# Shaping an antibody to fit a DUF721 protein

The starting design is an antibody Fv that rests against a mostly helical face of its target, a DUF721 domain-containing protein from Acidobacteriota.

Target, possibly a single domain: MPAALMELLRTTPLSVGKVGFAWRAVVGPAIERATSVKLEGDMLIVETTSPQWANEIRRSSATILMRLESFLGKDVVKSITVRRHHR

Starting design: VH: EVQLVESGGGVVQPGGSLRLSCAASGFTIKNSIMHWVRQAPGKGLEWVSVIHAFPDVTYYADSVKGRFSISRDDSKNSLYLQMNSLRTEDTALYYCAKSSQYPDDDDDEYDYPIGVWGQGTTVTVSS VL: QSVLTQPPSASGTPGQRVTISCSGSSSNIAALDVNWYQQLPGTAPKLLIYSNNKRPSGVPDRFSGSKSGTSASLAISGLQSEDEADYYCAARLLFFEWVFGGGTKLTVL

Backbone model:
């Protein structure tokens, strides 16, 4: 049940695994496989080798932040920074 | 020269199916963001579907979700649109289109608007 | 209902400035980056403006775009007879989903 899982996630302590799970839940498994994420303070750092996905994540960041709030709670992630990994 | 050539349009009854094809040349479809966009006679443009590269992820307009399926065949450098459960409101000229890379505010920043269009193939759904 | 609303028509005389509006719904849409397309009769659309106000190479500088809040505008200065066309705003939604406005038929003269 998605609602029950989201409530469990909201009540557990913040961790690297919790952030990764929320990311996959928000963007879906295909995008999650093409990215990596790390939370530094309240800034989510997203890395990808795909310039198209880097662009999409930047331009969609307001919507992504709203969806992450449903999983992680208010004020946990306040911004998204996208890094392009050059080949 | 980048080119997109659509085919497979035709006349079909409501509830029927068609498969549209788009042959791409001048670029590798595997690495590209590809779209279908349609235009009903005398009407405006309607975005239908997209397939991404890296990874292959698909999205659909609400009006076609569950009925249409976008795919590509990298070995044939071709894009497809499988259209099932067709309705009269699906009658349109169907364009194959490609997102193109354009510079944004910073030297390392780019945008990917729909930038290259084919000439379209006509689908008519009528009794 | 279209996510992006455009006036169905606009007109002007050669040499004048014309603007075409594009409005999103504030209740259902985050701020959208807007593209503009020109469609000459019987042809495929051509990208005119991307990222709200940027011109691709080869597009004359008399075409300009702007955005304020959930509304965008295409301006055509020094109007010419060849500018007679249909004009569409478009926006990328989440995950490269797109939406077009209903289009504006521009008449010159």
């Amino acid at each position: 049940m998605p609602a029950a899982l989201m409530e469990l996630l909201r009540t557990t302590p913040l961790s690297v695994g919790k952030v990764g799970f929320a990311w996959r839940a928000v963007v879906g498994p295909a995008i999650e496989r093409a990215t990596s994420v790390k939370l530094e303070g309240d800034m989510l750092i997203v890395e990808t080798t795909s310039p198209q996905w880097a662009n999409e994540i930047r331009r969609s960041s307001a919507t992504i932040l709203m969806r992450l709030e449903s999983f992680l709670g208010k004020d946990v992630v306040k911004s998204i920074t996208v890094r392009r990994h050059h080949r | 020269e980048v080119q997109l050539v659509e085919s497979g349009g035709g006349v079909v009854q409501p509830g029927g199916s068609l498969r549209l094809s788009c042959a791409a040349s001048g670029f590798t479809i595997k690495n590209s963001i590809m779209h279908w966009v349609r235009q009903a006679p005398g009407k405006g443009l309607e975005w239908v579907s997209v397939i991404h590269a890296f990874p292959d992820v698909t999205y659909y307009a609400d009006s076609v979700k569950g009925r249409f399926s976008i795919s590509r065949d990298d070995s044939k450098n071709s894009l497809y649109l499988q259209m099932n459960s067709l309705r009269t409101e699906d009658t349109a000229l169907y364009y194959c289109a490609k997102s193109s890379q354009y510079p944004d505010d910073d030297d390392d920043e780019y945008d990917y608007p729909i930038g290259v269009w084919g000439q379209g193939t006509t689908v008519t759904v009528s009794s | 209902q279209s996510v992006l609303t455009q006036p169905p028509s606009a007109s002007g005389t050669p040499g004048q400035r014309v603007t075409i509006s594009c409005s999103g719904s504030s209740s259902n849409i985050a701020a959208l980056d807007v593209n503009w397309y020109q469609q000459l009769p019987g042809t495929a659309p051509k990208l005119l403006i991307y990222s709200n106000n940027k011109r691709p190479s080869g597009v004359p500088d008399r075409f300009s775009g702007s955005k304020s809040g959930t509304s965008a505008s295409l301006a055509i200065s020094g109007l010419q007879s060849e500018d007679e066309a249909d004009y569409y705003c478009a926006a990328r939604l989440l995950f490269f989903e797109w939406v077009f406005g209903g289009g504006t038929k521009l008449t010159v003269l």

CDR-H2 sits against the target's Trp53, CDR-L3 reaches across the helices, and aspartates from CDR-H3 and CDR-L1 pair with the target's Arg59. Antibody residues carry H: or L: and are numbered sequentially along each chain, while target residues have no prefix.

Every structure and outcome here is computed, not measured. Each step is compared with the reference, the best design so far, and its substitutions carry forward only if it takes that place.

## CDR-L3 and its neighbours

Problem: What do H:Phe54 to Glu and H:Pro55 to Gly in CDR-H2 do alongside L:Phe95 to Leu?

Solution: The set is predicted to be harmful. In the reference, H:Phe54's backbone hydrogen-bonds to Trp53, H:Pro55 touches Ala30, Ala34 and Trp53, and L:Phe95 covers Val27 and Ile31. Glycine may leave the loop too loose, but the variant cannot be placed reliably.

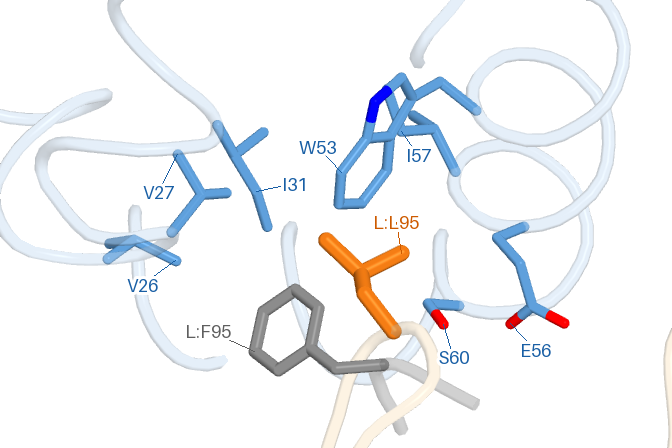
L:Phe95 to Leu near Val27 and Ile31, with the old side chain gray, the new one orange and target residues blue. Only one of the repeated predictions is pictured each time, with dashes for its possible hydrogen bonds; the text counts only contacts that most of the models share.

Problem: What if L:Phe95 to Leu comes with L:Arg92 to Asn instead?

Solution: This pair is expected to hurt. L:Arg92 forms a salt bridge with Glu56, which neutral asparagine cannot replace. That is a plausible cost, though the new pose is uncertain.

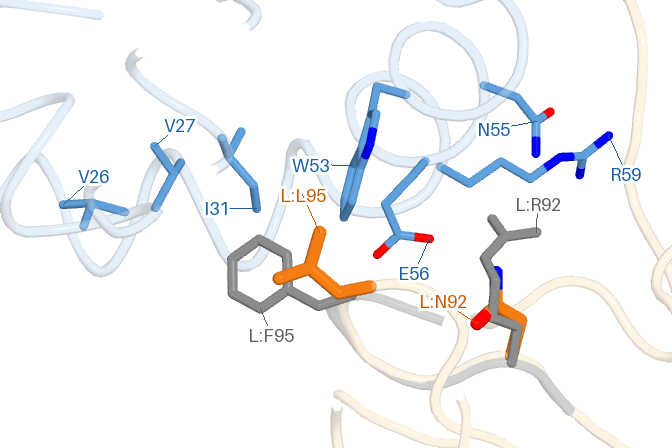
L:Phe95 to Leu and L:Arg92 to Asn, laid onto the earlier pose near Val27, Glu56 and Arg59.

Problem: How do H:Tyr112 to Phe in CDR-H3 and L:Arg92 to Tyr fare?

Solution: The modelled interface deteriorates. H:Tyr112, which lies against Pro51, Gln52 and Asn55, loses its hydroxyl, and L:92 again loses the charge that suits Glu56. No dependable pose emerges to show which matters.

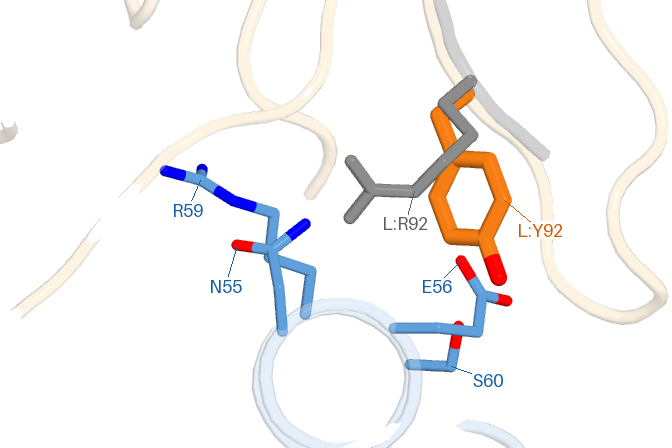
L:Arg92 to Tyr, laid onto the earlier pose beside Glu56 and Arg59.

Problem: What about L:Ala31 to Arg in CDR-L1, with L:Phe95 to Leu and L:Glu97 to Gln?

Solution: The combination is predicted to be beneficial and becomes the reference. L:Arg31 reaches Ala62, where alanine had no steady partner. L:Leu95 keeps Val27, trades Ile31 for Trp53 and Ile57, and moves its backbone hydrogen bond from Glu56 to Ser60. L:97 stays off the target, while H:His52 gains a hydrogen bond to Gln52. Leucine also appeared in both earlier unfavorable sets that changed L:95, so its company seems to matter.

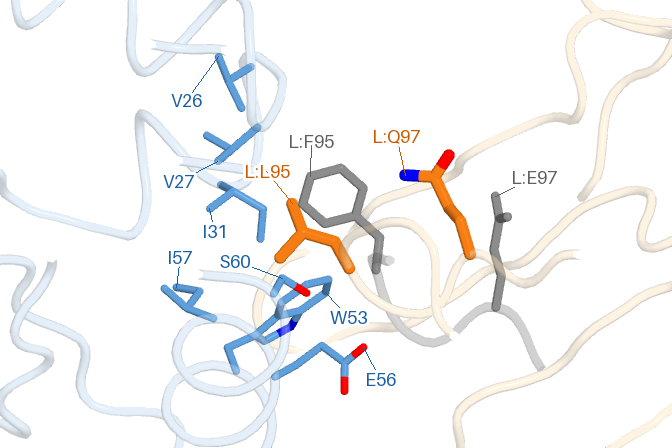
L:Phe95 to Leu and L:Glu97 to Gln, with Val27, Trp53, Ile57 and Ser60.

Problem: What follows from H:Pro55 to Val, H:Asp104 to Glu and L:Leu94 to Ser?

Solution: The modelled interface deteriorates sharply, leaving no trustworthy pose. Valine gives up the proline ring beside Trp53, and glutamate lengthens a CDR-H3 side chain already paired with Arg59. Small, polar serine probably cannot replace leucine against Thr63, Ile64 and Arg67.

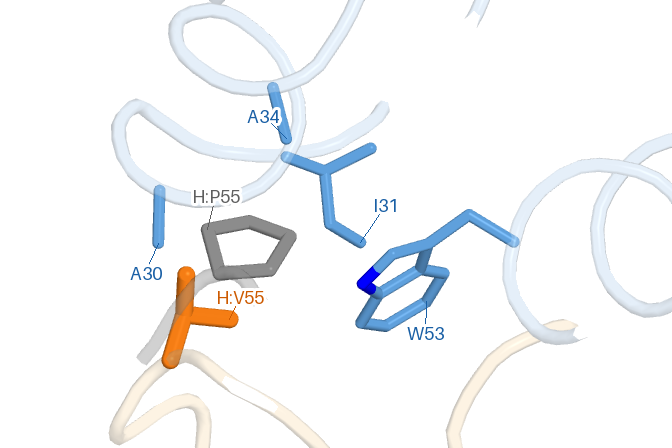
H:Pro55 to Val beside Ala30, Ile31, Ala34 and Trp53.

Problem: How does the design respond to L:Asn28 to Leu in CDR-L1 and L:Leu93 to Glu?

Solution: The pair is expected to help greatly and is carried forward. L:Glu93 keeps the backbone hydrogen bond to Thr63 and adds a salt bridge with Arg67, while L:28 loses its contact with Met66. The new charge pair is the likeliest explanation, though it is not tested alone.

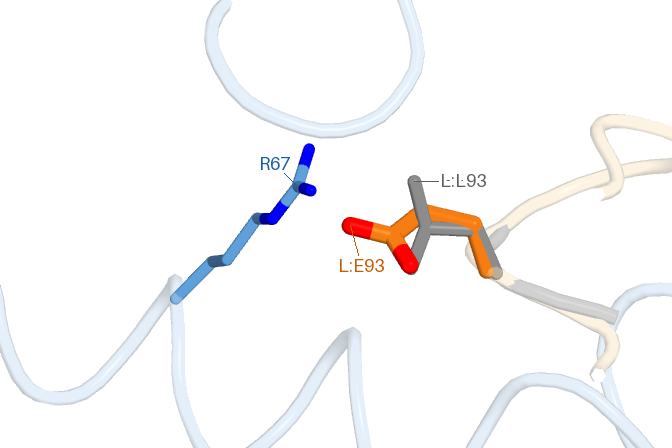
L:Leu93 to Glu beside Arg67.

## CDR-H2 and the surrounding contacts

Problem: What comes of H:Lys30 to Ser in CDR-H1, H:Phe54 to Glu and H:Pro55 to Trp?

Solution: The modelled interface improves, giving a new reference. H:Glu54 exchanges the backbone bond to Trp53 for a hydrogen bond to Ser50, and still leans on Trp53. H:Trp55 keeps proline's contacts with Ile31, Ala34 and Trp53 and extends to Ser50, so its broad ring appears to suit this largely nonpolar patch. H:30 has no steady contact before or after.

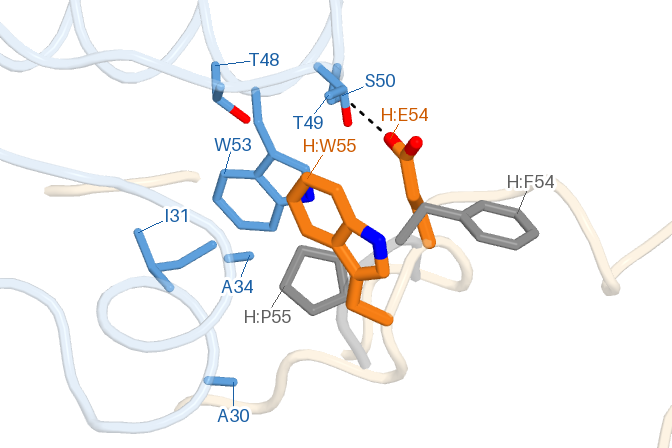
H:Pro55 to Trp and H:Phe54 to Glu, with Ile31, Ala34, Ser50 and Trp53.

Problem: What is the effect of H:Tyr59 to Gln, L:Leu28 to Val and L:Leu94 to Asp?

Solution: They are predicted to be very harmful. H:59 loses its hydrogen bond to Val27's backbone. L:Leu28 had settled against Ala62 and Met66, and valine keeps only Met66. L:Asp94 gains a salt bridge with Arg67 but abandons leucine's packing against Val26, Thr63 and Ile64, and the pose shifts. An added charge pair apparently cannot offset these losses.

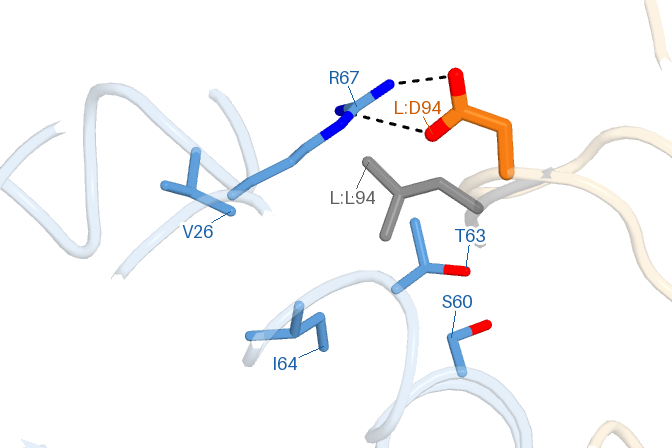
L:Leu94 to Asp among Val26, Thr63, Ile64 and Arg67.

Problem: Where do H:Glu54 to Pro, H:Trp55 to Gly and L:Arg92 to Asn lead?

Solution: These are expected to hurt badly. Proline loses the Ser50 hydrogen bond and only grazes the target, glycine vacates tryptophan's patch, and asparagine lets go of Glu56 and Arg59. Both chains thus give up apparent anchors at once.

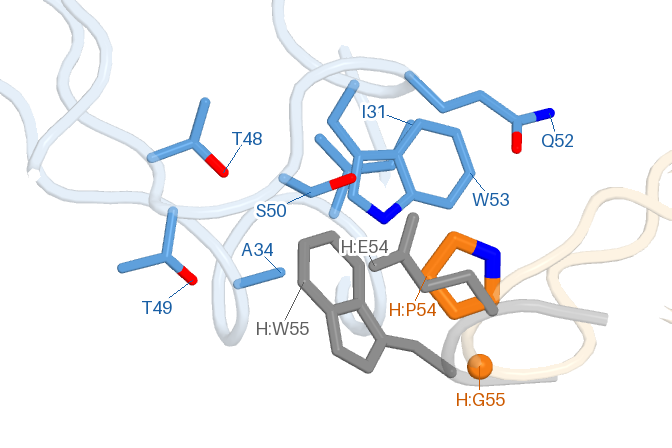
H:Trp55 to Gly and H:Glu54 to Pro near Ile31, Ala34, Ser50 and Trp53.

Problem: How do H:Val57 to Ile, L:Leu28 to His and L:Phe96 to Met work together?

Solution: The prediction is strongly deleterious. Isoleucine keeps valine's contacts with Ala30, Ile31 and Trp53, so the contacts reveal no cost there. L:His28 loses Ala62, and L:Met96 loses phenylalanine's packing against Trp53 and its backbone bond to Glu56. A flexible chain may be a poor stand-in for that flat ring.

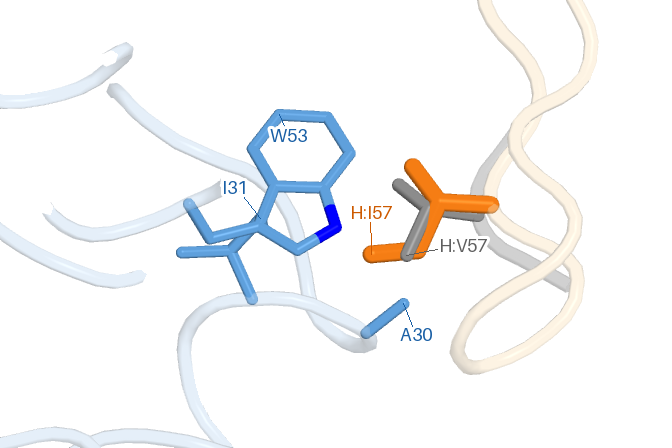
H:Val57 to Ile beside Ala30, Ile31 and Trp53.

## Around Glu56 and Arg59

Problem: What happens with H:Asp104 to Arg, L:Leu32 to Lys in CDR-L1 and L:Phe96 to Asn?

Solution: The modelled interface deteriorates severely, and the placement becomes unreliable. Arginine puts a positive charge where aspartate paired with Arg59, likely causing repulsion. Asparagine removes the ring beside Trp53, and lysine adds charge at a position that only brushed Thr63.

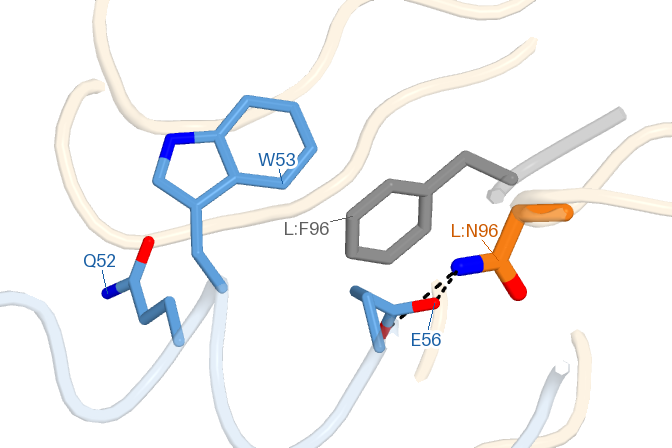
L:Phe96 to Asn near Gln52, Trp53 and Glu56.

Problem: And H:Trp55 to Gly with L:Arg31 to Lys and L:Arg92 to Asp?

Solution: This set is predicted to be deleterious. Lysine preserves the Ala62 contact, but glycine again leaves tryptophan's patch bare. L:Asp92 turns the salt bridge with Glu56 into a meeting of like charges, which probably outweighs removing a positive charge from beside Arg59.

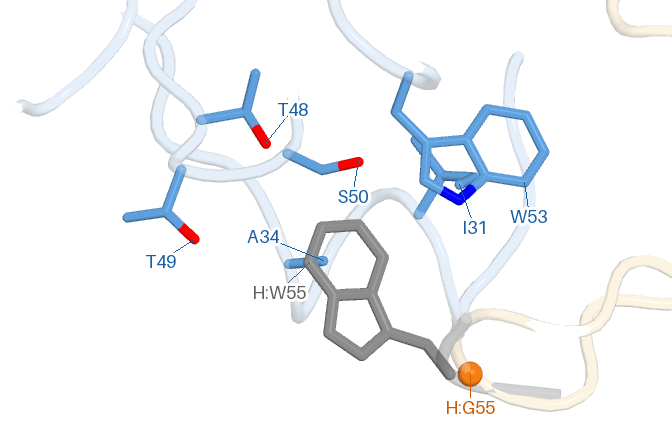
H:Trp55 to Gly near Ile31, Ala34, Ser50 and Trp53.

Problem: What do H:Tyr112 to Lys, L:Asp33 to Ser and L:Leu94 to Asn do?

Solution: They are expected to hurt considerably, and no reliable pose is found. Lysine replaces a ring resting on Gln52, and serine removes CDR-L1's salt bridge partner for Arg59. Asparagine, like serine and aspartate before it, makes L:94 polar where the surface seems to prefer a hydrocarbon.

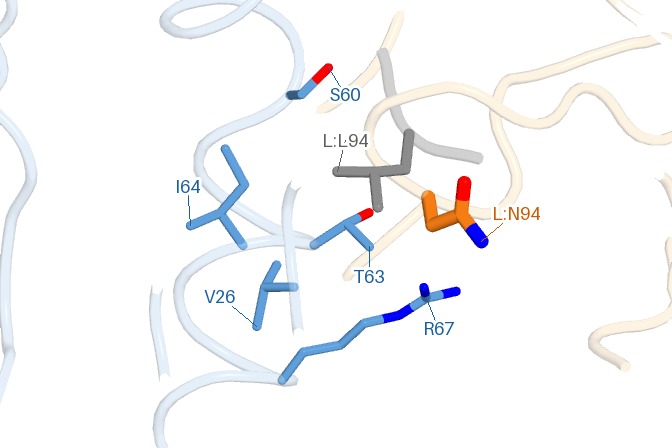
L:Leu94 to Asn, laid onto the earlier pose among Val26, Thr63, Ile64 and Arg67.

## Both sides of Trp53

Problem: What results from H:Glu54 to Gln and H:Val57 to Lys?

Solution: The pair is predicted to be highly harmful. Glutamine loses the Trp53 contact and the Ser50 hydrogen bond, perhaps because an amide is a weaker acceptor than a carboxylate. Lysine keeps Ile31 and Trp53 but loses Ala30, bringing charge to a nonpolar spot. Across the interface, L:Glu93's salt bridge with Arg67 also disappears.

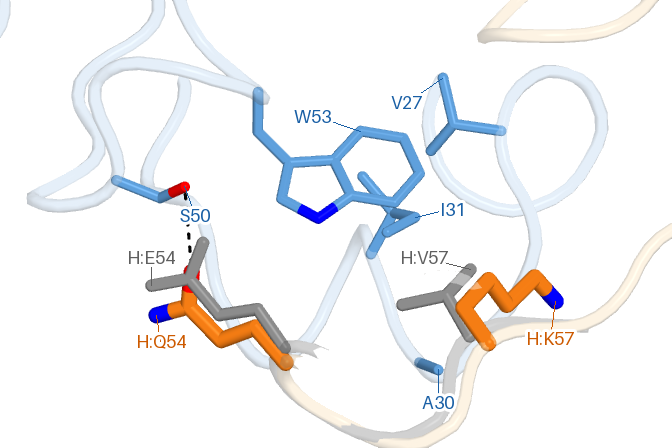
H:Val57 to Lys and H:Glu54 to Gln, with Ala30, Ile31, Ser50 and Trp53.

Problem: How does CDR-L3 take L:Arg92 to Phe, L:Leu95 to Phe and L:Phe96 to Tyr?

Solution: The modelled interface deteriorates. L:Phe95 keeps leucine's contacts and adds Ile31 and Ile64. However, L:Phe92 cannot form the Glu56 salt bridge, and L:Tyr96 loses Trp53 and the backbone bond to Glu56. H:Val57 also slips off Ala30 and Ile31. Extra packing at one position does not seem to repay losses around it.

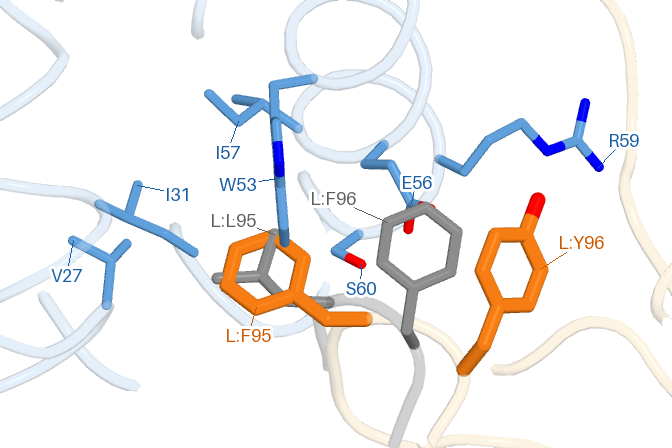
L:Leu95 to Phe and L:Phe96 to Tyr near Ile31, Trp53, Glu56 and Ile57.

Problem: What about H:Trp55 to Phe with L:Leu95 to Val?

Solution: The substitutions are predicted to be markedly deleterious. H:Phe55 retains only Trp53, and neighbouring H:Glu54 loses its bond to Ser50. L:Val95 picks up Ile31 but no longer reaches Val27 or Trp53. Both remain hydrophobic, which suggests that size and shape matter too.

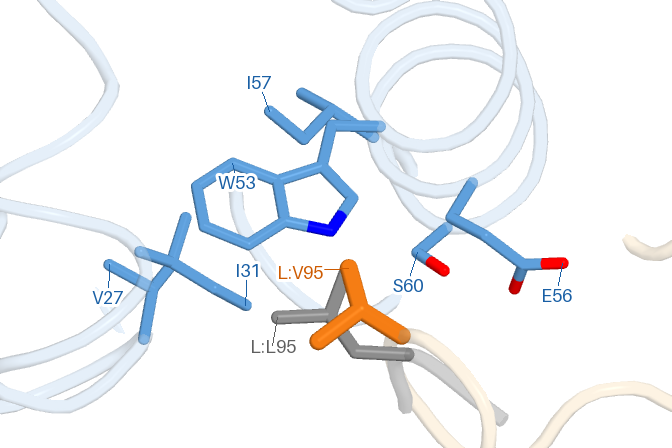
L:Leu95 to Val among Val27, Ile31, Trp53 and Ile57.

## What this target wants

The best design is the reference established in step 7, which includes the substitutions from steps 4 and 6. Its modelled interface is confident and much improved over the start.

Final design: VH: EVQLVESGGGVVQPGGSLRLSCAASGFTISNSIMHWVRQAPGKGLEWVSVIHAEWDVTYYADSVKGRFSISRDDSKNSLYLQMNSLRTEDTALYYCAKSSQYPDDDDDEYDYPIGVWGQGTTVTVSS VL: QSVLTQPPSASGTPGQRVTISCSGSSSLIARLDVNWYQQLPGTAPKLLIYSNNKRPSGVPDRFSGSKSGTSASLAISGLQSEDEADYYCAARELLFQWVFGGGTKLTVL

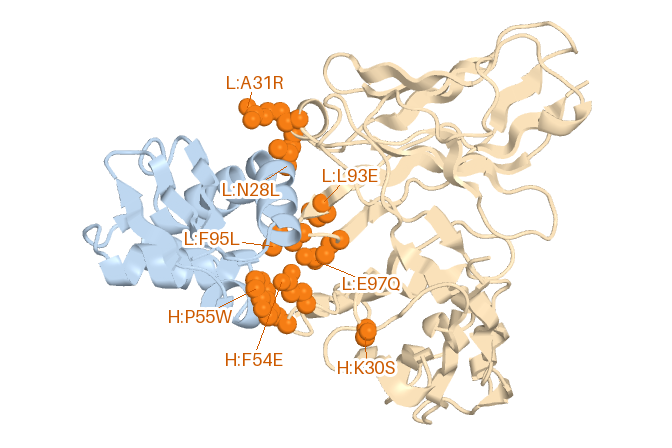
The final complex, with the target pale blue, the binder pale orange and side chains that differ from the start as orange spheres.

Because substitutions came in groups, each positional preference is an inference. The predictions favor enclosing Trp53 with nonpolar side chains from both chains: broad tryptophan at H:55, compact valine at H:57, leucine at L:95 and phenylalanine at L:96. They also favor leucine at L:94 against Val26, Thr63 and Ile64.

Around that packing, they favor complementary charges: L:Arg92 for Glu56, H:Asp104 and L:Asp33 for Arg59, and L:Glu93 for Arg67. H:Glu54 supplies a hydrogen bond to Ser50, and H:Tyr59 one to Val27's backbone.

The predictions argue against shrinking H:Trp55 or L:Leu95, making L:94 polar, replacing L:Phe96, or removing or reversing the charges facing Glu56 and Arg59. A new salt bridge looks most useful when it leaves the existing packing intact.